Designing a minibinder against a plant rhodanese domain

The target is a rhodanese domain-containing protein from flowering plants (Mesangiospermae): MAEASADAVVTIDVYKAKDLIHSGHRYIDVRTTEEFKKGHLDVENIVNIPYMFITPEGRSKNPQFLEQVSSAFSKDDSLVVGCQSGVRSTYATTDLQSAGFIHVSNMGGGYAAWIENGFGVKKPQEEMEQDEL

The starting design is a 71-residue minibinder: GGQEELIMEAMAEMIENLKEDESEALAEEFKRLWRARDRERLREFLRRIRELYPNDPEMQVFLRILERRIQ

Modelled complex:
């Protein structure tokens, strides 16, 4: 039973993340709702569960993060977690691993790296035609 | 074309998320410099970001991506 501990977050690059998601891993976008609405990965069944709130007063952790992930996924699910830069999602992955999610990887470089590598995104505002008044 | 605009928008969002008094103006200045391809002023802008936010981990990623890209 004394197995080697996986104490470090498994961080993968966006190429590996893309492969895992297309193979059936679910992607959790832990950015704020505002960030998500402005554009996100173009992947199946994407879920947005903010890890932090970002307000004029600063940044604060979402106290319901683990509960919200547990409501949407089981601990055996294969998950890729990402944010804008990979920083927030490193912390989110650590918290999920500590809570017993055993198949969780962090997408390094986040949404910014995904776009920089030319991977697909969904931008609702640009997908709307002339929504002018 | 389109990839450059998407990169610009994602990077500008990181500035806007600072949620400080001048965050919108900083993001607009970044967009203007990016679109103008003004590499020298972009480097100066990055130095200002480093000075303003030396301990913000997301801004450090912002700087790393852009410094590589505007070489």
């Amino acid at each position: 039973m004394a197995e080697a501990s996986a104490d470090a977050v498994v961080t993968i690059d966006v190429y590996k993340a893309k492969d895992l998601i297309h193979s059936g891993h679910r992607y959790i976008d832990v950015r704020t709702t505002e960030e998500f609405k402005k554009g996100h990965l173009d992947v199946e069944n994407i879920v947005n569960i903010p890890y932090m709130f970002i307000t004029p007063e600063g940044r604060s952790k979402n106290p319901q993060f683990l509960e919200q992930v547990s409501s949407a996924f089981s601990k055996d699910d294969s998950l890729v977690v990402g944010c804008q830069s990979g920083v927030r999602s490193t912390y989110a992955t650590t918290d999920l691993q500590s809570a017993g999610f055993i198949h969780v990887s962090n997408m390094g470089g986040g949404y910014a790296a995904w776009i920089e590598n030319g991977f697909g995104v969904k931008k609702p505002q640009e997908e709307m035609e002339q929504d002018e008044l | 074309g389109g990839q450059e605009e998407l990169i610009m928008e994602a990077m500008a969002e990181m500035i806007e998320n600072l949620k400080e008094d001048e965050s919108e103006a900083l993001a607009e200045e970044f967009k203007r410099l990016w679109r103008a391809r003004d590499r020298e002023r972009l480097r100066e802008f990055l130095r200002r970001i480093r000075e303003l936010y030396p301990n913000d981990p997301e801004m450090q990623v912002f700087l790393r991506i852009l410094e590589r890209r505007i070489q």

The site on the target includes a helical patch of Tyr111, Ala112, Ile115 and Glu116, with Val121 and Lys123 in a loop nearby. It continues over Gln84, Ser85, Val87 and Arg88 to Glu35, Lys38 and the strand residues Ile54 and Arg59. The binder meets it mainly with its first and fourth helices. All structures and outcomes here are computed, and none comes from an experiment. Edits are always to the binder, and the starting design is the first running best.

1. We begin with Ala10 to Tyr, Asn17 to Arg, Ile65 to Val and Arg69 to Tyr. On the target, Ala10 rests against Tyr111 and makes a backbone hydrogen bond to Gln84, while Asn17 hydrogen-bonds to Glu35 and touches Ile54. Ile65 grazes Ala112, and Arg69 pairs with Glu116. The variant scores far below the running best and has no reliable docked structure. Crowding by the tyrosine ring at position 10 is one possible cause among several.

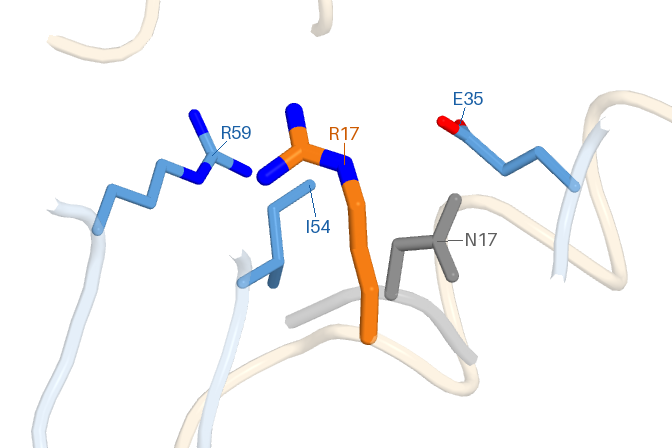
Asn17 to Arg, overlaid on the earlier pose near target Glu35, Ile54 and Arg59, with the old side chain gray, the new one orange and target residues blue. Only one of the repeated predictions is pictured each time, with dashes for its possible hydrogen bonds; some don't hold up in repeat predictions, and the text doesn't count them.

2. Next come Leu6 to Ala, Ile7 to Glu, Glu9 to Asp and Leu18 to Val. Leu6 nestles against the target's Ile115, Val121 and Lys123, and Ile7 against Ile115 and Glu116. Glu9 forms a salt bridge with Lys123, and Leu18 just brushes Arg59. These edits are predicted to destabilize the complex severely, leaving its geometry uncertain. They plausibly strip nonpolar cover from Ile115 while putting a negative charge beside Glu116.

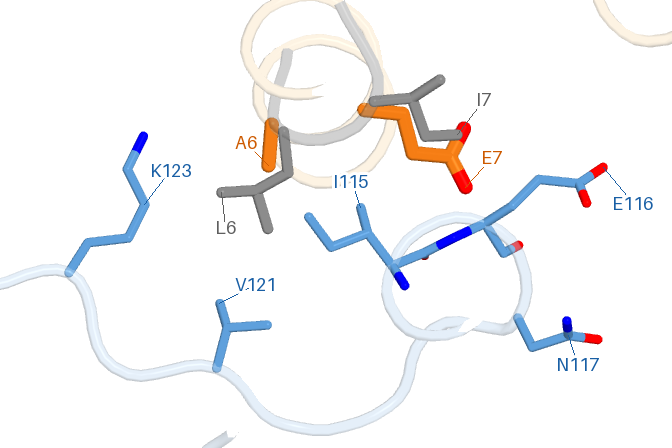
Leu6 to Ala and Ile7 to Glu, overlaid on the earlier pose near target Ile115, Glu116, Val121 and Lys123.

3. This variant combines Gln3 to Tyr, Leu6 to Ala, Ala10 to Leu and Ile65 to Thr. Gln3 hydrogen-bonds to the backbone of the target's Glu116, and the other three face the helical patch. A large loss of affinity is expected, and no convincing binding mode emerges. Shrinking Leu6 may again cost nonpolar contact, though the four effects cannot be separated.

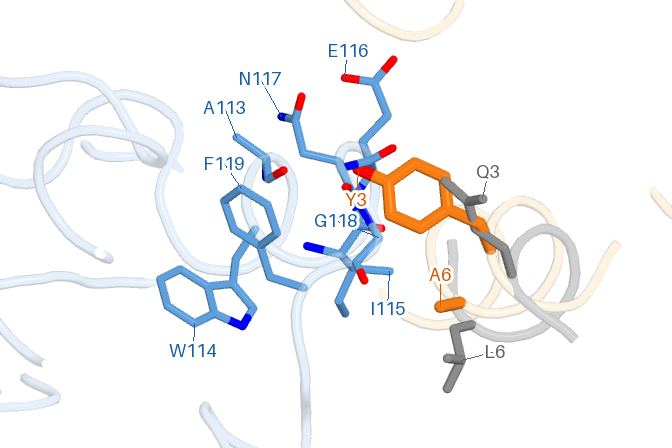
Leu6 to Ala and Gln3 to Tyr, overlaid on the earlier pose near target Ile115 and Glu116.

4. Now take Ala10 to Thr alone, at the position that meets the target's Gln84 and Tyr111. The variant scores far above the starting design and becomes the running best. Thr10 contacts Gln84, Tyr111, Ala112 and Ile115, and although its backbone hydrogen bond is gone, the binder's Glu13 gains one to Gln84. A small branched side chain seems to fill space that alanine leaves empty.

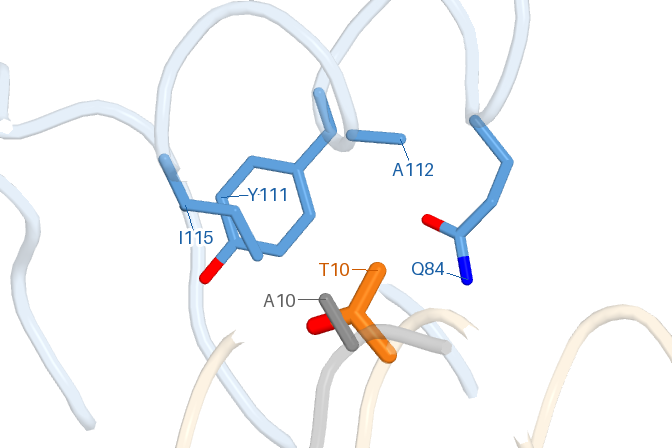
Ala10 to Thr, among target Gln84, Tyr111, Ala112 and Ile115.

5. With Thr10 in place, we try Glu5 to Arg. The glutamate sits in the first helix without a lasting target contact. Predicted affinity is essentially unchanged, so the edit is not kept. Arg5 reaches the target's Met128, near the end of that chain, but this peripheral contact apparently adds little.

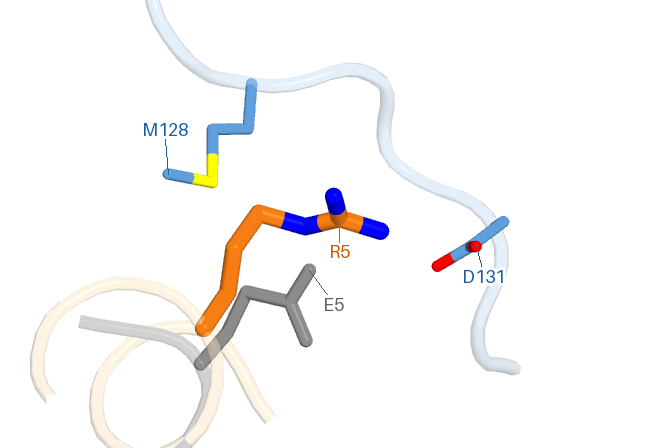
Glu5 to Arg, with target Met128 and Asp131.

6. Gly1 to Ser changes the binder's first residue, which has no regular partner on the target. The variant scores level with the running best, which stays. Serine finds no partner either, probably explaining the indifference.

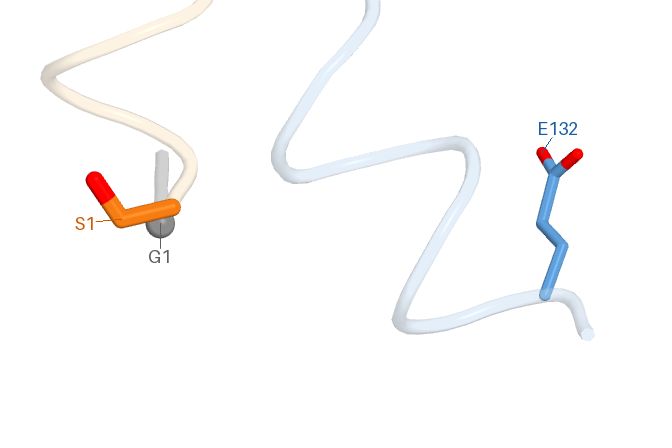
Gly1 to Ser, with target Glu132.

7. Leu6 to Val shortens the side chain lying against the target's Ile115, Val121 and Lys123. This single edit is expected to reduce affinity sharply, and the binder can no longer be placed with confidence. Being hydrophobic is evidently not enough here. Valine probably lacks leucine's reach, and its branching next to the backbone suits a helix less well.

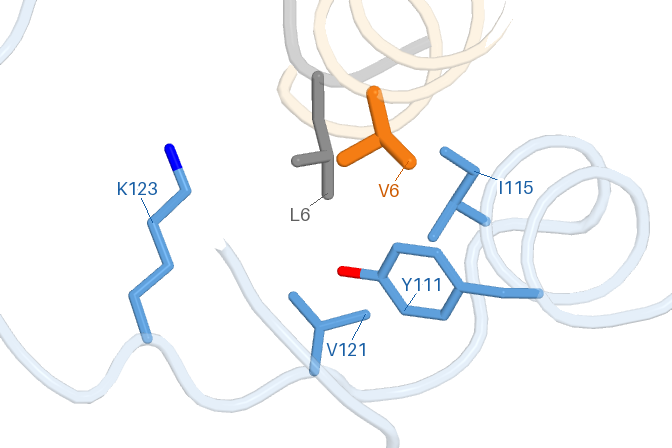
Leu6 to Val, overlaid on the earlier pose near target Tyr111, Ile115, Val121 and Lys123.

8. Here Leu6 to Val comes with Met11 to Pro, Glu13 to Ala and Arg69 to Phe. Leu6 holds the same nonpolar patch, and Met11 skims the target's Ala112. Glu13, though close to the like-charged Glu35, pairs with Lys38 and hydrogen-bonds to Gln84, while Arg69 pairs with Glu116. The result scores far below the running best, with no dependable pose. Val6 alone can account for that, so we learn little about the others.

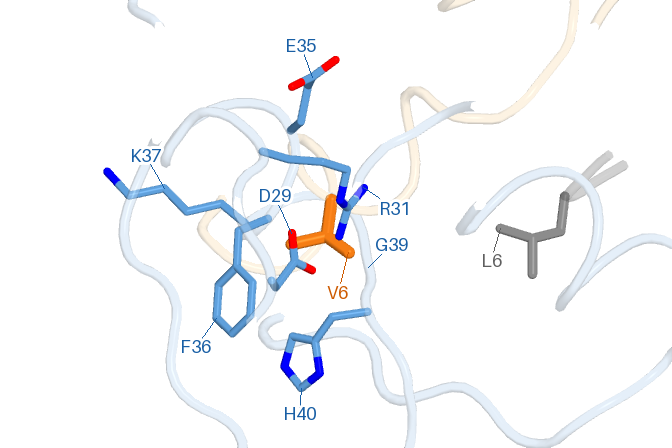
The variant carrying Leu6 to Val, overlaid on the earlier pose, with target residues including Arg31, Glu35 and Phe36.

9. Thr10 to Arg replaces the residue tucked among the target's Gln84, Tyr111, Ala112 and Ile115. The complex is predicted to be strongly destabilized, and its arrangement is unresolved. A long, charged side chain is probably too much for this confined, largely nonpolar space, which would also fit the earlier variants carrying bulky tyrosine and leucine.

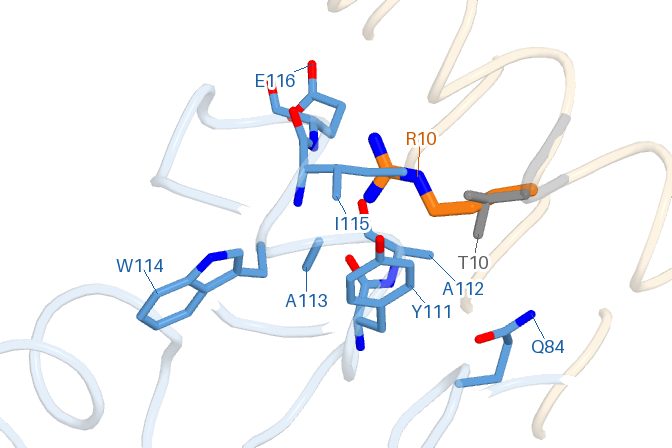
Thr10 to Arg, overlaid on the earlier pose near target Gln84, Tyr111, Ala112 and Ile115.

10. Consider Glu5 to Pro, Ile7 to Glu, Glu9 to Ser and Asn17 to Pro. In the running best, neither Glu5 nor Glu9 keeps a target contact, whereas Ile7 leans on Ile115 and Glu116, and Asn17 meets Glu35 and Ile54. Expected affinity falls steeply, and no trustworthy complex appears. Proline cannot donate a backbone hydrogen bond, so two of them may disrupt the first helix, and Glu7 may be repelled by the target's Glu116.

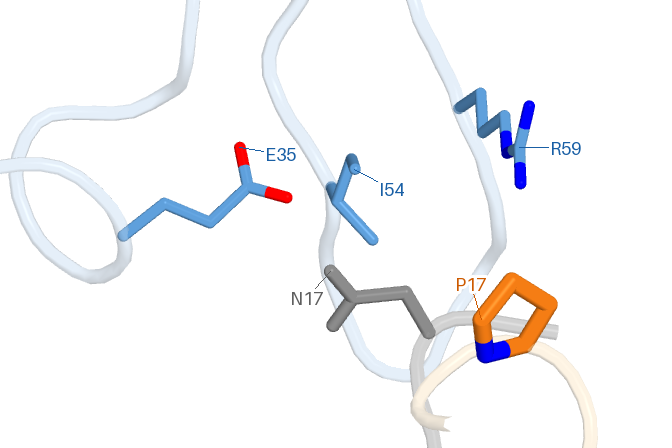
Asn17 to Pro, overlaid on the earlier pose near target Glu35, Ile54 and Arg59.

11. The edits are Ile7 to Val, Thr10 to Ser, Asn17 to Lys and Glu58 to Asp. Ile7 and Thr10 share the target's Ile115, Asn17 hydrogen-bonds to Glu35, and Glu58 forms salt bridges with Arg59 and Arg88. This variant scores far below the running best and lacks a credible docking. Three edits each remove one carbon from a contacting side chain, so small gaps may add up, though Lys17 could also be responsible.

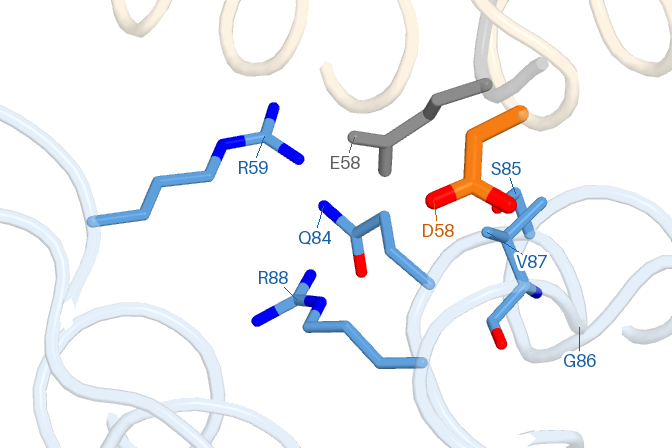
Glu58 to Asp, overlaid on the earlier pose near target Arg59, Ser85, Val87 and Arg88.

12. Gly1 to Tyr puts an aromatic ring on the binder's first residue, where glycine makes no persistent contact. The edit is expected to reduce affinity and is set aside. Tyrosine also stays free of the target, so the contacts do not explain the decline.

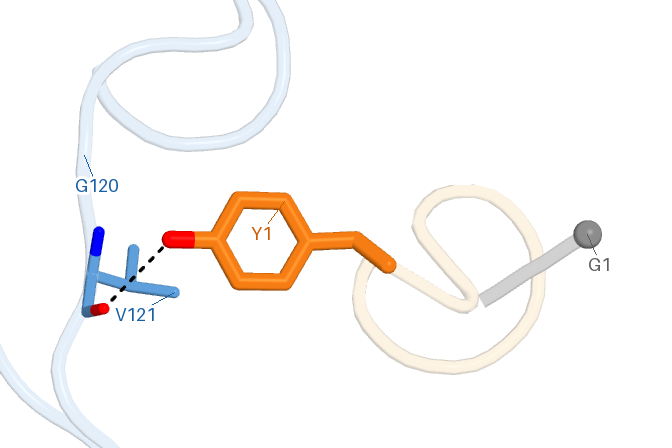
Gly1 to Tyr, with the old binder overlaid on the new pose near target Gly120 and Val121.

13. We now combine Gly1 to Ser, Glu4 to Ser, Glu5 to Arg and Ile7 to Leu. Only Ile7 consistently touches the target, at Ile115 and Glu116. Together the edits are predicted to stabilize the complex, and all four enter the new running best. Leu7 retains both contacts and adds Ala112, while the other three make no steady ones. The binder's Arg68 takes over from Arg69 in pairing with the target's Glu116, Thr10 loses Tyr111, and Glu58 loses its salt bridge to Arg88. Since Ser1 and Arg5 are each neutral alone, a better fit from Leu7 is a reasonable guess, but Ser4 or the combination may matter.

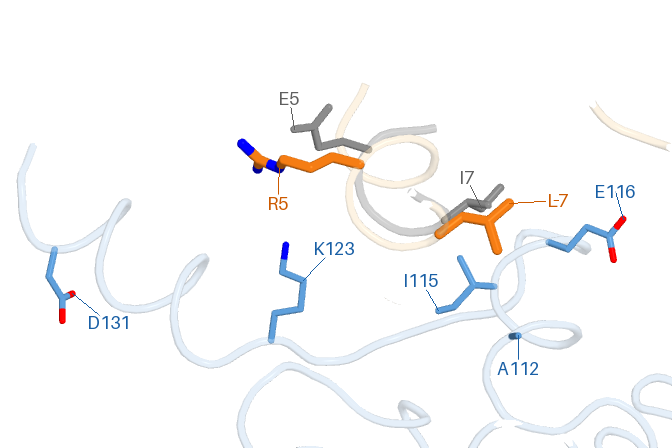
Ile7 to Leu and Glu5 to Arg, with target Ala112, Ile115, Glu116, Lys123 and Asp131.

14. On this background come Gln3 to Leu, Arg5 to Ile, Leu6 to Phe and Val61 to Ala. Gln3 hydrogen-bonds to the target's backbone at Ile115 and Glu116, Arg5 has no fixed partner, Leu6 meets Ile115, Val121 and Lys123, and Val61 covers Ser85. The variant scores far below the running best, and its placement is uncertain. Leucine cannot make glutamine's side-chain hydrogen bonds, and phenylalanine may fit position 6 poorly, but neither is tested alone.

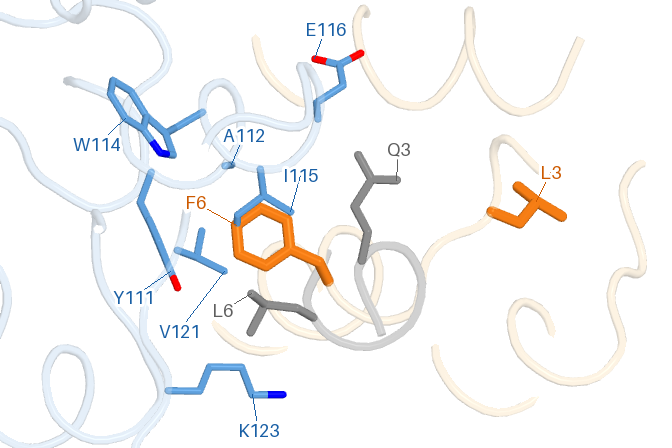
Leu6 to Phe and Gln3 to Leu, overlaid on the earlier pose near target Ile115, Glu116, Val121 and Lys123.

15. Leu7 to Ala, Lys19 to Ala, Pro57 to Arg and Arg68 to Tyr are spread across the interface. On the target, Leu7 contacts Ala112, Ile115 and Glu116, Lys19 lies along Ile54 and Gly58, Pro57 meets Val87, and Arg68 pairs with Glu116. The set is predicted to destabilize the complex greatly, with no well-defined bound structure. Two truncations and the loss of a salt bridge probably remove too much at once.

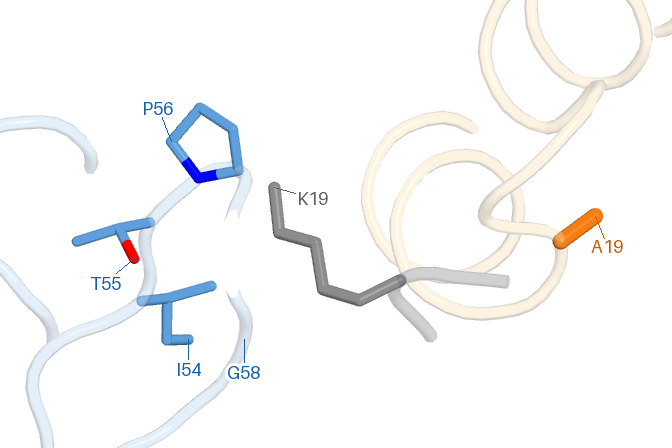
Lys19 to Ala, overlaid on the earlier pose near target Ile54, Thr55, Pro56 and Gly58.

16. Ile65 to Val removes one carbon from a fourth-helix residue that now rests on the target's Ala112 and Glu116. Affinity is expected to drop markedly, and the binding mode becomes doubtful. Isoleucine's extra length may be needed to reach the small Ala112, or to brace the binder's own helices. The Val and Thr at this position in earlier variants fit that reading.

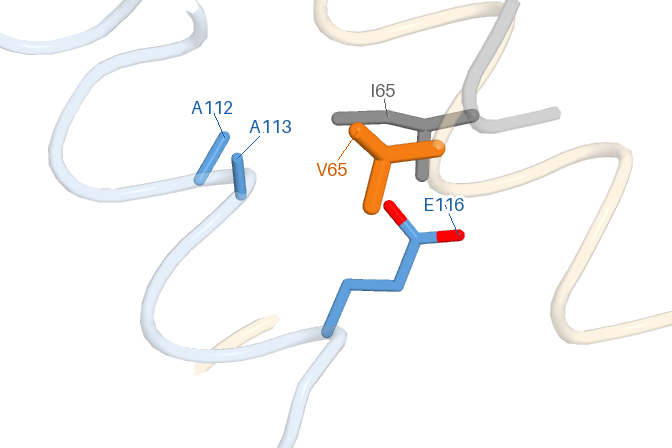
Ile65 to Val, with target Ala112, Ala113 and Glu116.

The best design overall is variant 13, which carries Ser1, Ser4, Arg5, Leu7 and Thr10. It scores far above the start and has a confidently predicted interface.

Its sequence is: SGQSRLLMETMAEMIENLKEDESEALAEEFKRLWRARDRERLREFLRRIRELYPNDPEMQVFLRILERRIQ

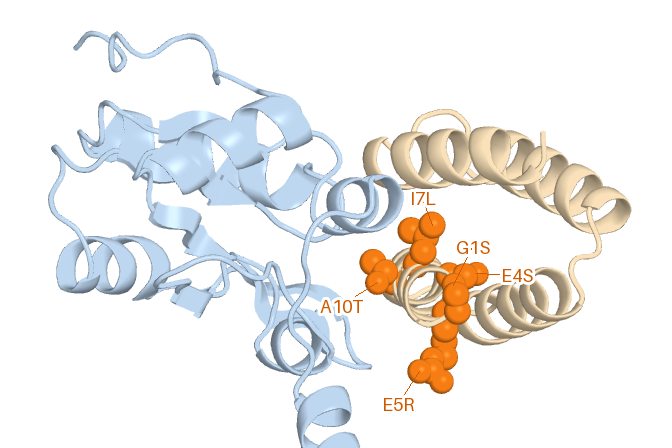
The final complex, with the target pale blue, the binder pale orange and side chains that differ from the start as orange spheres.

What does this target want from a binder? The predictions favor closely fitted side chains around its Ala112 and Ile115: leucine at binder position 6, a small branched threonine at 10 and isoleucine at 65, all supported by single edits. Leucine at 7 joins them on less direct evidence.

Around that core, the best model has the binder's Gln3 hydrogen-bonding to the target's backbone, Asn17 to Glu35, and salt bridges from Glu13 to Lys38, Glu58 to Arg59 and Arg68 to Glu116. Binder Met14, Lys19, Pro57 and Val61 add packing. None of these is tested individually.

The predictions argue against shortening positions 6 or 65, a long charged residue at 10 and tyrosine at 1. More tentatively, they disfavor other bulky residues at 10, an acid at 7 and prolines within the first helix.